Interviewer: How does a binder grip a mostly helical surface where greasy side chains lie among charged ones? Our target is a bacterial protein annotated as DNA polymerase, beta domain protein region.

The target sequence: MHGTDPIETAIANHPELETVLLFGSLAQGRARADSDVDIAVQARHALSAEEKMALIADLADTTGRAVDLVDLRTVGEPLLGQILAHGRRIRGSDAAYAALISRHVFDNEDFMPYVRRMLAERRKAWIG

The starting 78-residue minibinder: MSKKVRKLLFAVGMVIVKLDAIGGRPMTPEEARETIRTLEEIRKKLKAEKKKTKMVKLLLEIVEEHLKTIREVLEAIQ

Computed backbone of the complex, before any changes:
């Protein structure tokens, strides 16, 4: 038994975060010993530099990994699309996540290939 | 973009989020039927739009691709 996920442990200290998405190699199950924590966050308010640094420090302390923090309030394309396509939701309401998807659709000129790929990947699993 | 189309964009986003929550497990027939019902409602409202804006056309494409896939899933699992 290994106890609580270190990412969730760090996130627990930051209740102001409304949405937390893990992305990159950790989210995809491809992490190596030296892989970064790639994490995207949105809080109820715009995070100050001090607040971002505190979150990064907590994540680094609990995971032992370098941290790449992305602010969902300001993230653009193509990174937003990559986060939504390959990321894993750690925290966030369905409504908050739907708002991110709506923003991605609004901003993305070439959204249909992502739709087709996602549906093709999920179809087999949904049938069982 | 009109308020009506913005609401439909959000509704499409909610369908995508709910399907993502199922993830990589088998879908139940009830989940498939609910998804189809919601997508059909959205499609009906999109087709009722007087202006055929780029966004309306894109949302229709998204909805049609999802309907095609979920109907195939429902047929296979029931």
């Amino acid at each position: 038994m290994h106890g609580t996920d270190p990412i969730e442990t760090a996130i627990a200290n930051h209740p102001e975060l409304e949405t937390v998405l893990l992305f990159g190699s950790l989210a995809q199950g491809r992490a190596r010993a030296d892989s970064d924590v790639d994490i995207a966050v949105q809080a109820r308010h715009a995070l100050s530099a001090e607040e971002k640094m505190a979150l990064i420090a907590d994540l680094a302390d609990t995971t032992g990994r370098a941290v790449d923090l992305v602010d969902l309030r300001t993230v653009g394309e193509p990174l937003l699309g990559q986060i939504l396509a390959h990321g894993r939701r750690i925290r966030g309401s369905d409504a908050a996540y739907a708002a991110l998807i709506s923003r991605h659709v609004f901003d993305n000129e070439d959204f249909m290939p992502y739709v087709r790929r996602m549906l093709a990947e999920r179809r087999k699993a949904w049938i069982g | 973009m009109s308020k009506k189309v913005r609401k439909l964009l959000f509704a499409v986003g909610m369908v995508i989020v709910k399907l993502d929550a199922i993830g990589g497990r088998p879908m139940t027939p009830e989940e498939a039927r609910e998804t189809i019902r919601t997508l059909e409602e959205i499609r009906k409202k999109l087709k009722a739009e007087k202006k055929k804006t780029k966004m309306v056309k894109l949302l229709l494409e998204i909805v049609e691709e999802h309907l095609k896939t979920i109907r195939e899933v429902l047929e296979a699992i029931q």

Designer: It has to cover the nonpolar patches while accommodating the charges, here mainly with its first and third helices. Every structure is computed, and every effect comes from comparing predicted interfaces, with nothing measured.

Interviewer: Does G13L leave the binder's affinity intact?

Designer: No, predicted affinity drops. G13, in the first helix, only grazes target A98 and I101, and with leucine the binder cannot be placed reliably. The gap is probably too narrow for it.

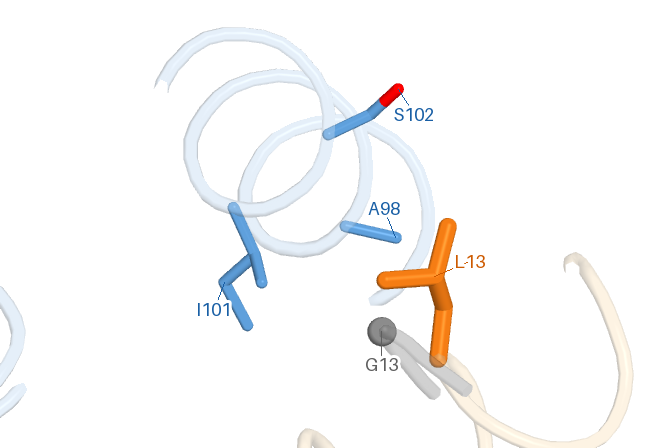
G13L near target A98, I101 and S102, with the old side chain gray, the new one orange and target residues blue. Here and below, any dashes link polar atoms that lie close in one sampled model; the text follows the consensus of the predictions, so the two can differ.

Interviewer: In which direction does G24N push binding?

Designer: Nowhere; predicted binding stays put. This loop glycine brushes target A125, and asparagine only skims A125 and R122. Binder E61 gains a salt bridge to target R116, without evident benefit.

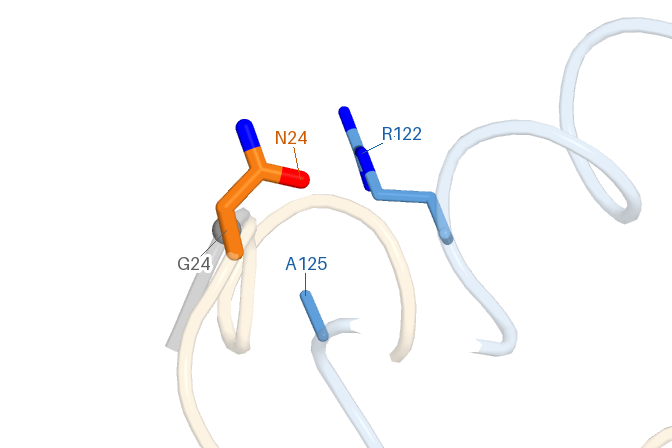
G24N near target R122 and A125.

Interviewer: Does the A76F mutant bind more tightly than the running best?

Designer: No, modelled binding is essentially unchanged. Both side chains rest against target I127 from the third helix, so the ring apparently adds little.

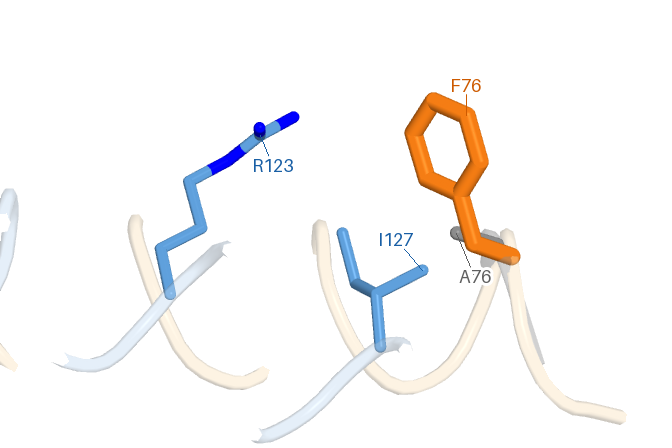
A76F near target R123 and I127.

Interviewer: Predict the consequence of L19E+E61K+A76L for target engagement.

Designer: Probably weaker engagement. The positions still touch target W126, M112 and I127, respectively, so the contacts don't explain it. A carboxylate against tryptophan, or lysine near target R116, could be unfavorable, but neither is isolated.

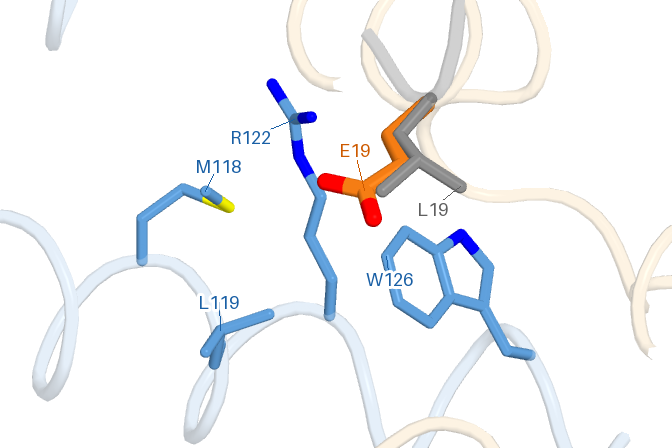
L19E near target M118, L119, R122 and W126.

Interviewer: True or false: D20E would cost some binding.

Designer: False; predicted binding is retained. This first-helix position trades a salt bridge with target R122 for a hydrogen bond to Y97, perhaps an even exchange.

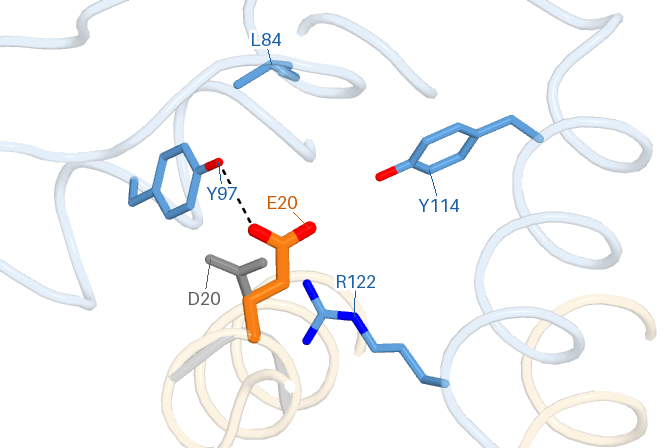
D20E near target Y97 and R122.

Interviewer: Does E72D leave affinity intact?

Designer: Yes, computed affinity is intact. The shorter acid on the third helix loses its salt bridge to target R123, suggesting that this pairing contributes little.

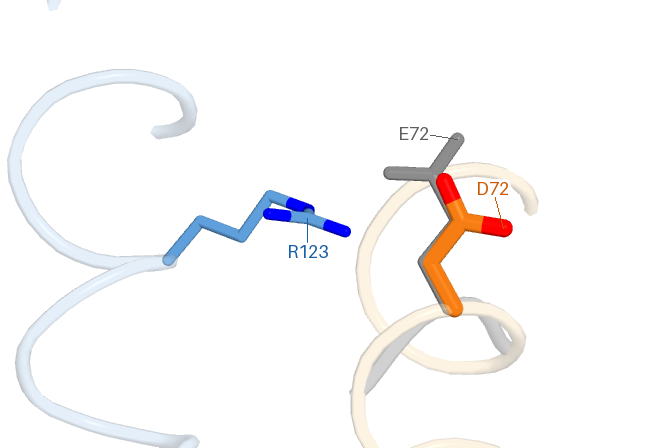
E72D near target R123.

Interviewer: Which way does G24V push binding?

Designer: Neither way, in the prediction. Valine gives up glycine's faint touch on target A125, and binder E61 again pairs with target R116. This loop position seems tolerant.

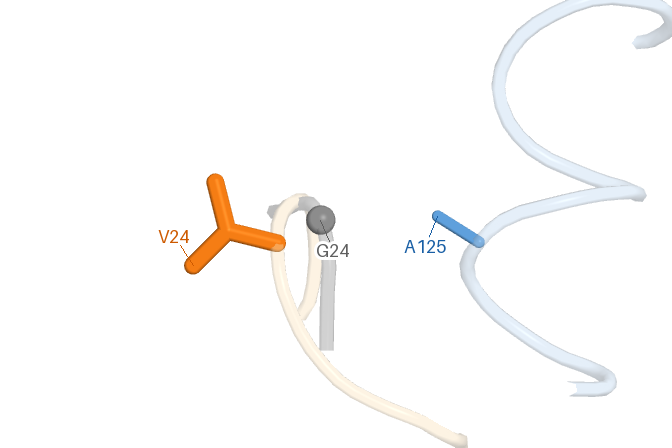
G24V near target A125.

Interviewer: Does V17I+E65F+I70Y bind more tightly than the running best?

Designer: No; predicted binding is far weaker. Beforehand, V17 sits against target D94, Y97 and A98, E65 touches target M112 and pairs with R116, and I70 meets target W126. The mutant has no dependable placement. Crowding or the removed charge could be responsible, but I can't separate them.

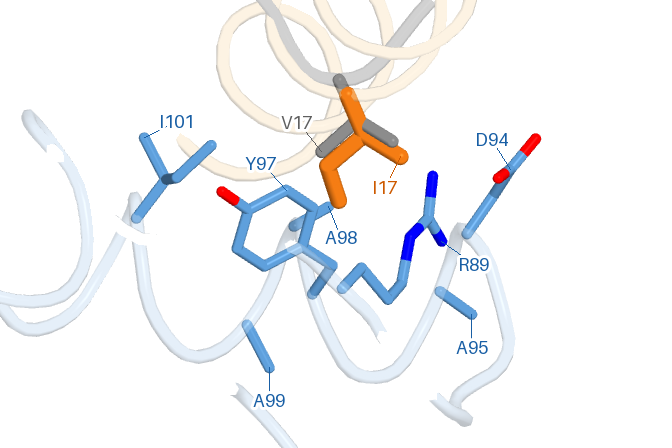
V17I, laid onto the earlier design's pose, near target D94, Y97 and A98.

Interviewer: What do you predict for G13A?

Designer: Probably stronger engagement. Where glycine hardly reaches, the methyl nestles against target A98, I101 and S102, plausibly filling a hollow too small for leucine. Alanine also favors helices. Elsewhere, binder G23 gains a backbone hydrogen bond to target R122, and E61 pairs with target R116. This mutant replaces the start as the running best.

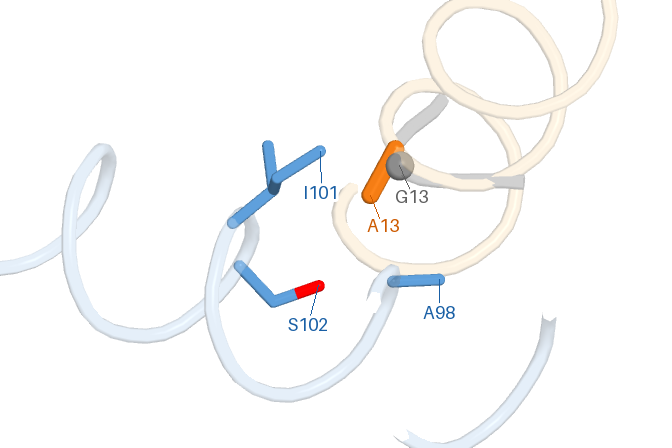
G13A near target A98, I101 and S102.

Interviewer: True or false: adding G24N now would cost binding.

Designer: False; modelled binding holds level. Asparagine now hydrogen-bonds to target R122 and leans on A125, which glycine only brushes. The added contacts bring no clear gain, so it isn't kept.

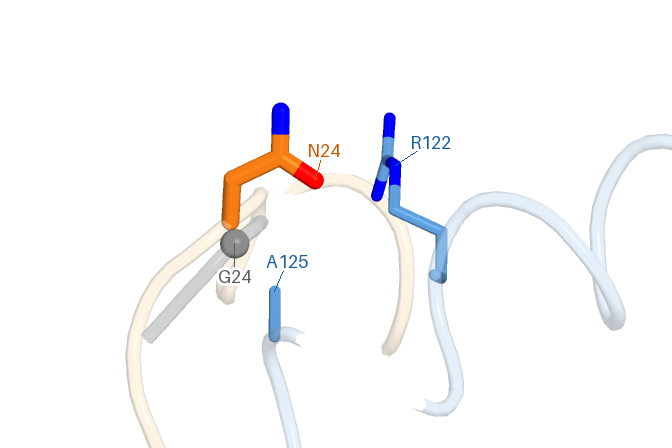
G24N near target R122 and A125.

Interviewer: Does A13T leave affinity intact?

Designer: No, predicted affinity falls sharply. Threonine keeps alanine's neighbors and adds a hydrogen bond to target S102, but binder F10 loses target A95, and G23 loses its bond to target R122. The branched side chain may wedge the helices apart.

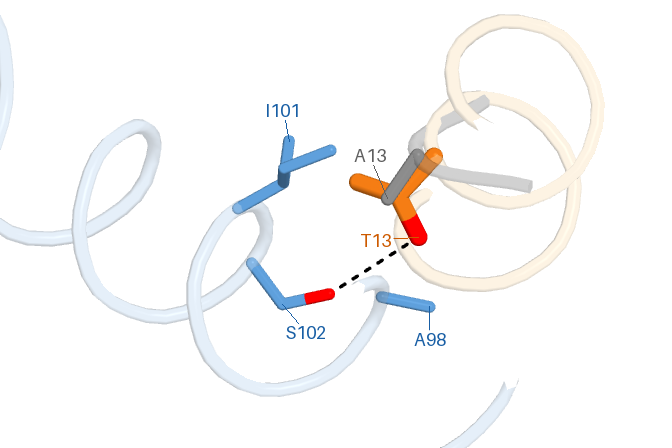
A13T near target A98, I101 and S102.

Interviewer: In which direction does M1P push binding?

Designer: It is expected to stay put. At the binder's tip, either nonpolar side chain can lie against target F106.

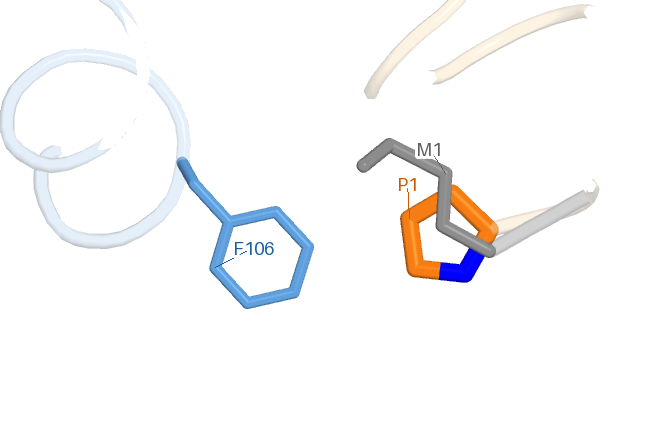
M1P near target F106.

Interviewer: Does V17A+G24N+H66M bind more tightly than the running best?

Designer: Yes, it is predicted to, and all three replacements carry forward. A17 keeps valine's partners and adds a backbone hydrogen bond to target R89, which also forms a salt bridge with binder D20. N24 settles against target A125, while M66 takes over histidine's contact with target L119. A smaller residue 17 may let the first helix approach more closely, though this mutant alone cannot assign credit.

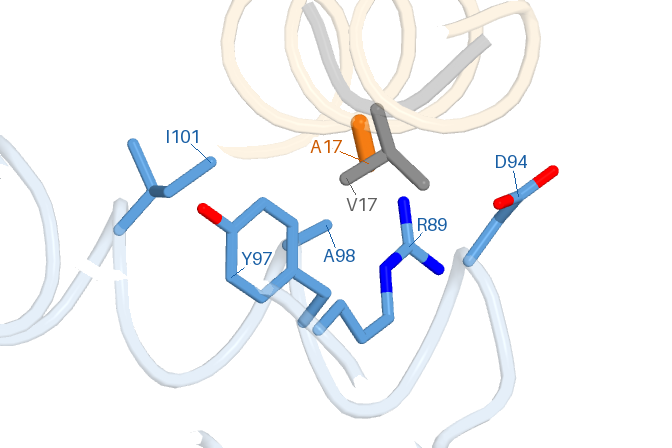
V17A near target R89, D94, Y97 and A98.

Interviewer: Predict the consequence of A13I+D20W+P26M.

Designer: Probably much weaker engagement. W20 spreads across target L84, Y97, M118 and others, but forfeits aspartate's salt bridges to R89 and R122. I13 additionally reaches target F111, and M26 gains a backbone bond to target A125, while binder M1 and L9 lose contacts along the target helix. Bulk may displace the first helix, but no single replacement can be blamed.

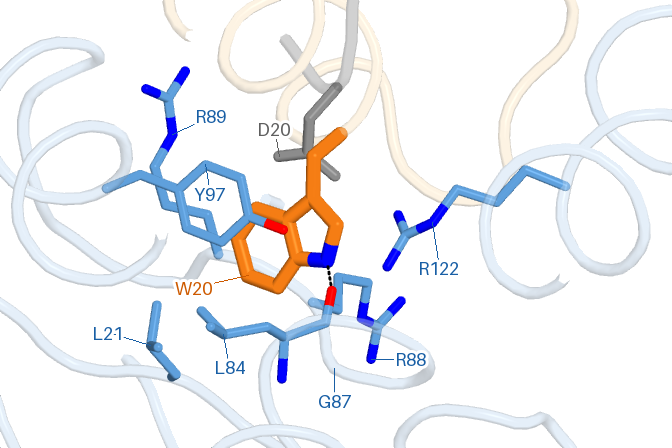
D20W near target L84, R89, Y97 and R122.

Interviewer: True or false: T69L would cost some binding.

Designer: True, predicted binding declines. On the third helix, leucine keeps target L119 and R123 and adds W126. Despite new contacts elsewhere, binder D20 loses its hold on target R122, and P26 leaves target G128. The larger side chain may shift the fit around the tryptophan.

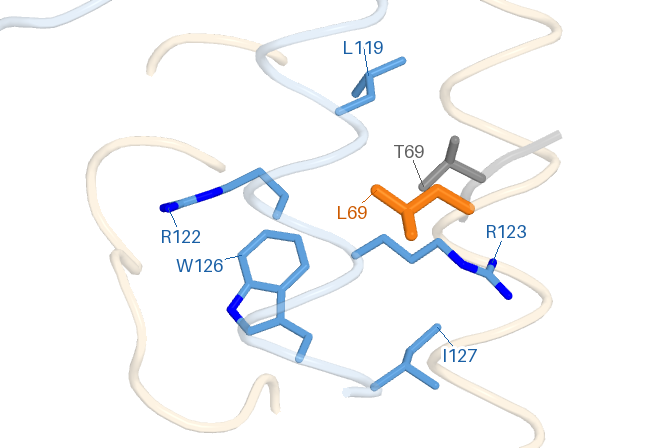
T69L near target L119, R122, R123 and W126.

Interviewer: Does affinity survive E61W intact?

Designer: No, computed affinity drops. Tryptophan still touches target M112 and R116, but cannot form glutamate's salt bridge with that arginine, and binder E65 loses some packing. An acid seems better suited here.

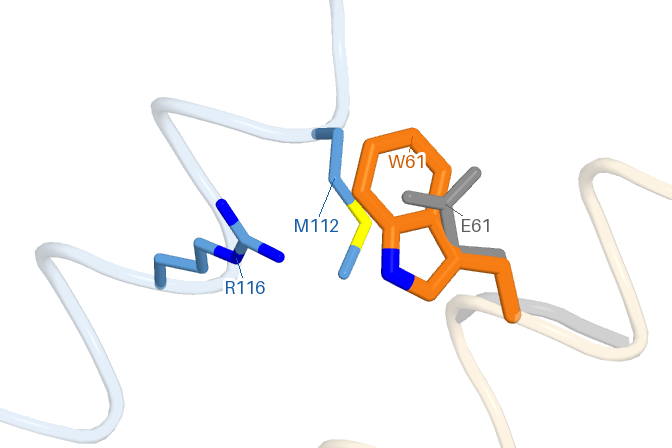
E61W near target M112 and R116.

Interviewer: Which way does A17V push binding?

Designer: Steeply downward, in the prediction. Valine still meets target D94, Y97 and A98, but target R89 loses its bonds to binder residues 17 and 20. This reversal isolates alanine's importance in this background, probably because it permits a closer fit.

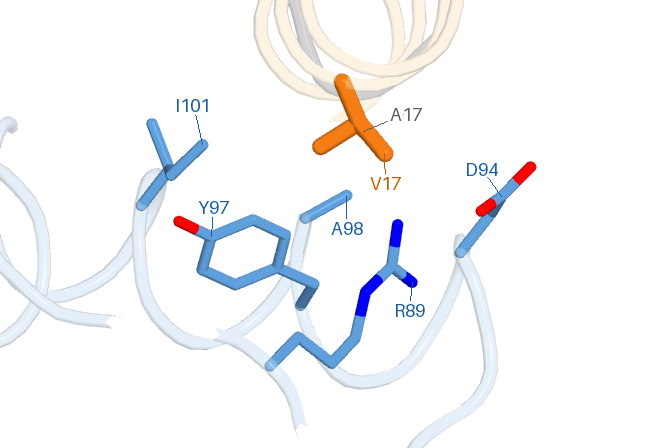
A17V near target R89, D94, Y97 and A98.

Interviewer: Does I62M bind more tightly than the running best?

Designer: Yes, predicted binding is much tighter, and the replacement stays. Isoleucine on the third helix touches target M112 and V115, whereas methionine reaches V105, F111 and M112. Its flexible, unbranched chain probably fits this nonpolar patch better. Binder L19 also gains target M118, and L58 gains target D110.

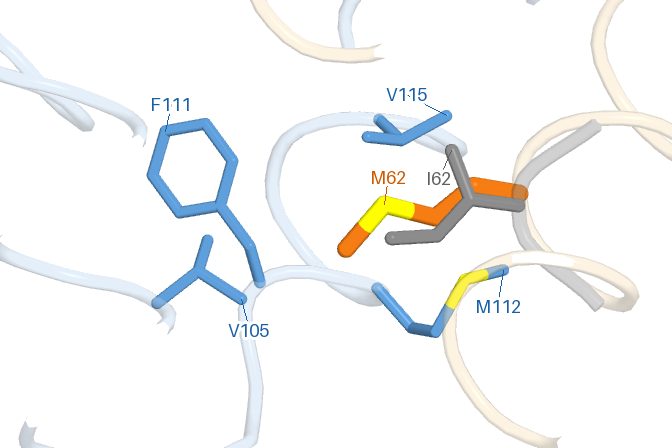
I62M near target V105, F111, M112 and V115.

Interviewer: Which design comes out best overall?

Designer: G13A+V17A+G24N+I62M+H66M, with a confidently modelled interface and far better predicted binding than the start.

Its sequence: MSKKVRKLLFAVAMVIAKLDAIGNRPMTPEEARETIRTLEEIRKKLKAEKKKTKMVKLLLEMVEEMLKTIREVLEAIQ

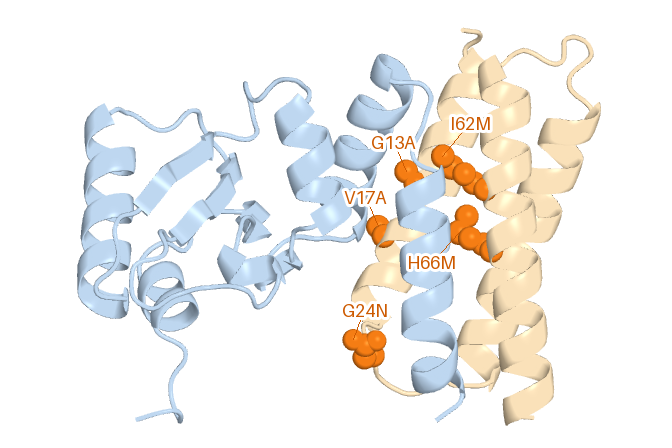
The final complex, target pale blue and binder pale orange, with side chains that differ from the start as orange spheres.

Interviewer: What does this target want from a binder?

Designer: The predictions favor alanine at binder positions 13 and 17, where the first helix passes target A98, and methionine at 62 against target V105, F111 and M112. They also favor an acid at 61 facing target R116 and, less certainly, at 20 facing target R89 and R122. Nonpolar binder residues 19, 66, 70 and 73 cover the target's stretch from M118 to I127, though their individual contributions are unresolved. Binder positions 1, 24, 72 and 76 tolerate the single replacements tried.

The predictions argue against large or branched side chains at 13 and 17, leucine at 69, and swapping the salt-bridging acids at 20, 61 and 65 for aromatics, although only E61W shows that on its own. An extra contact seems to help only when the surrounding interface still fits.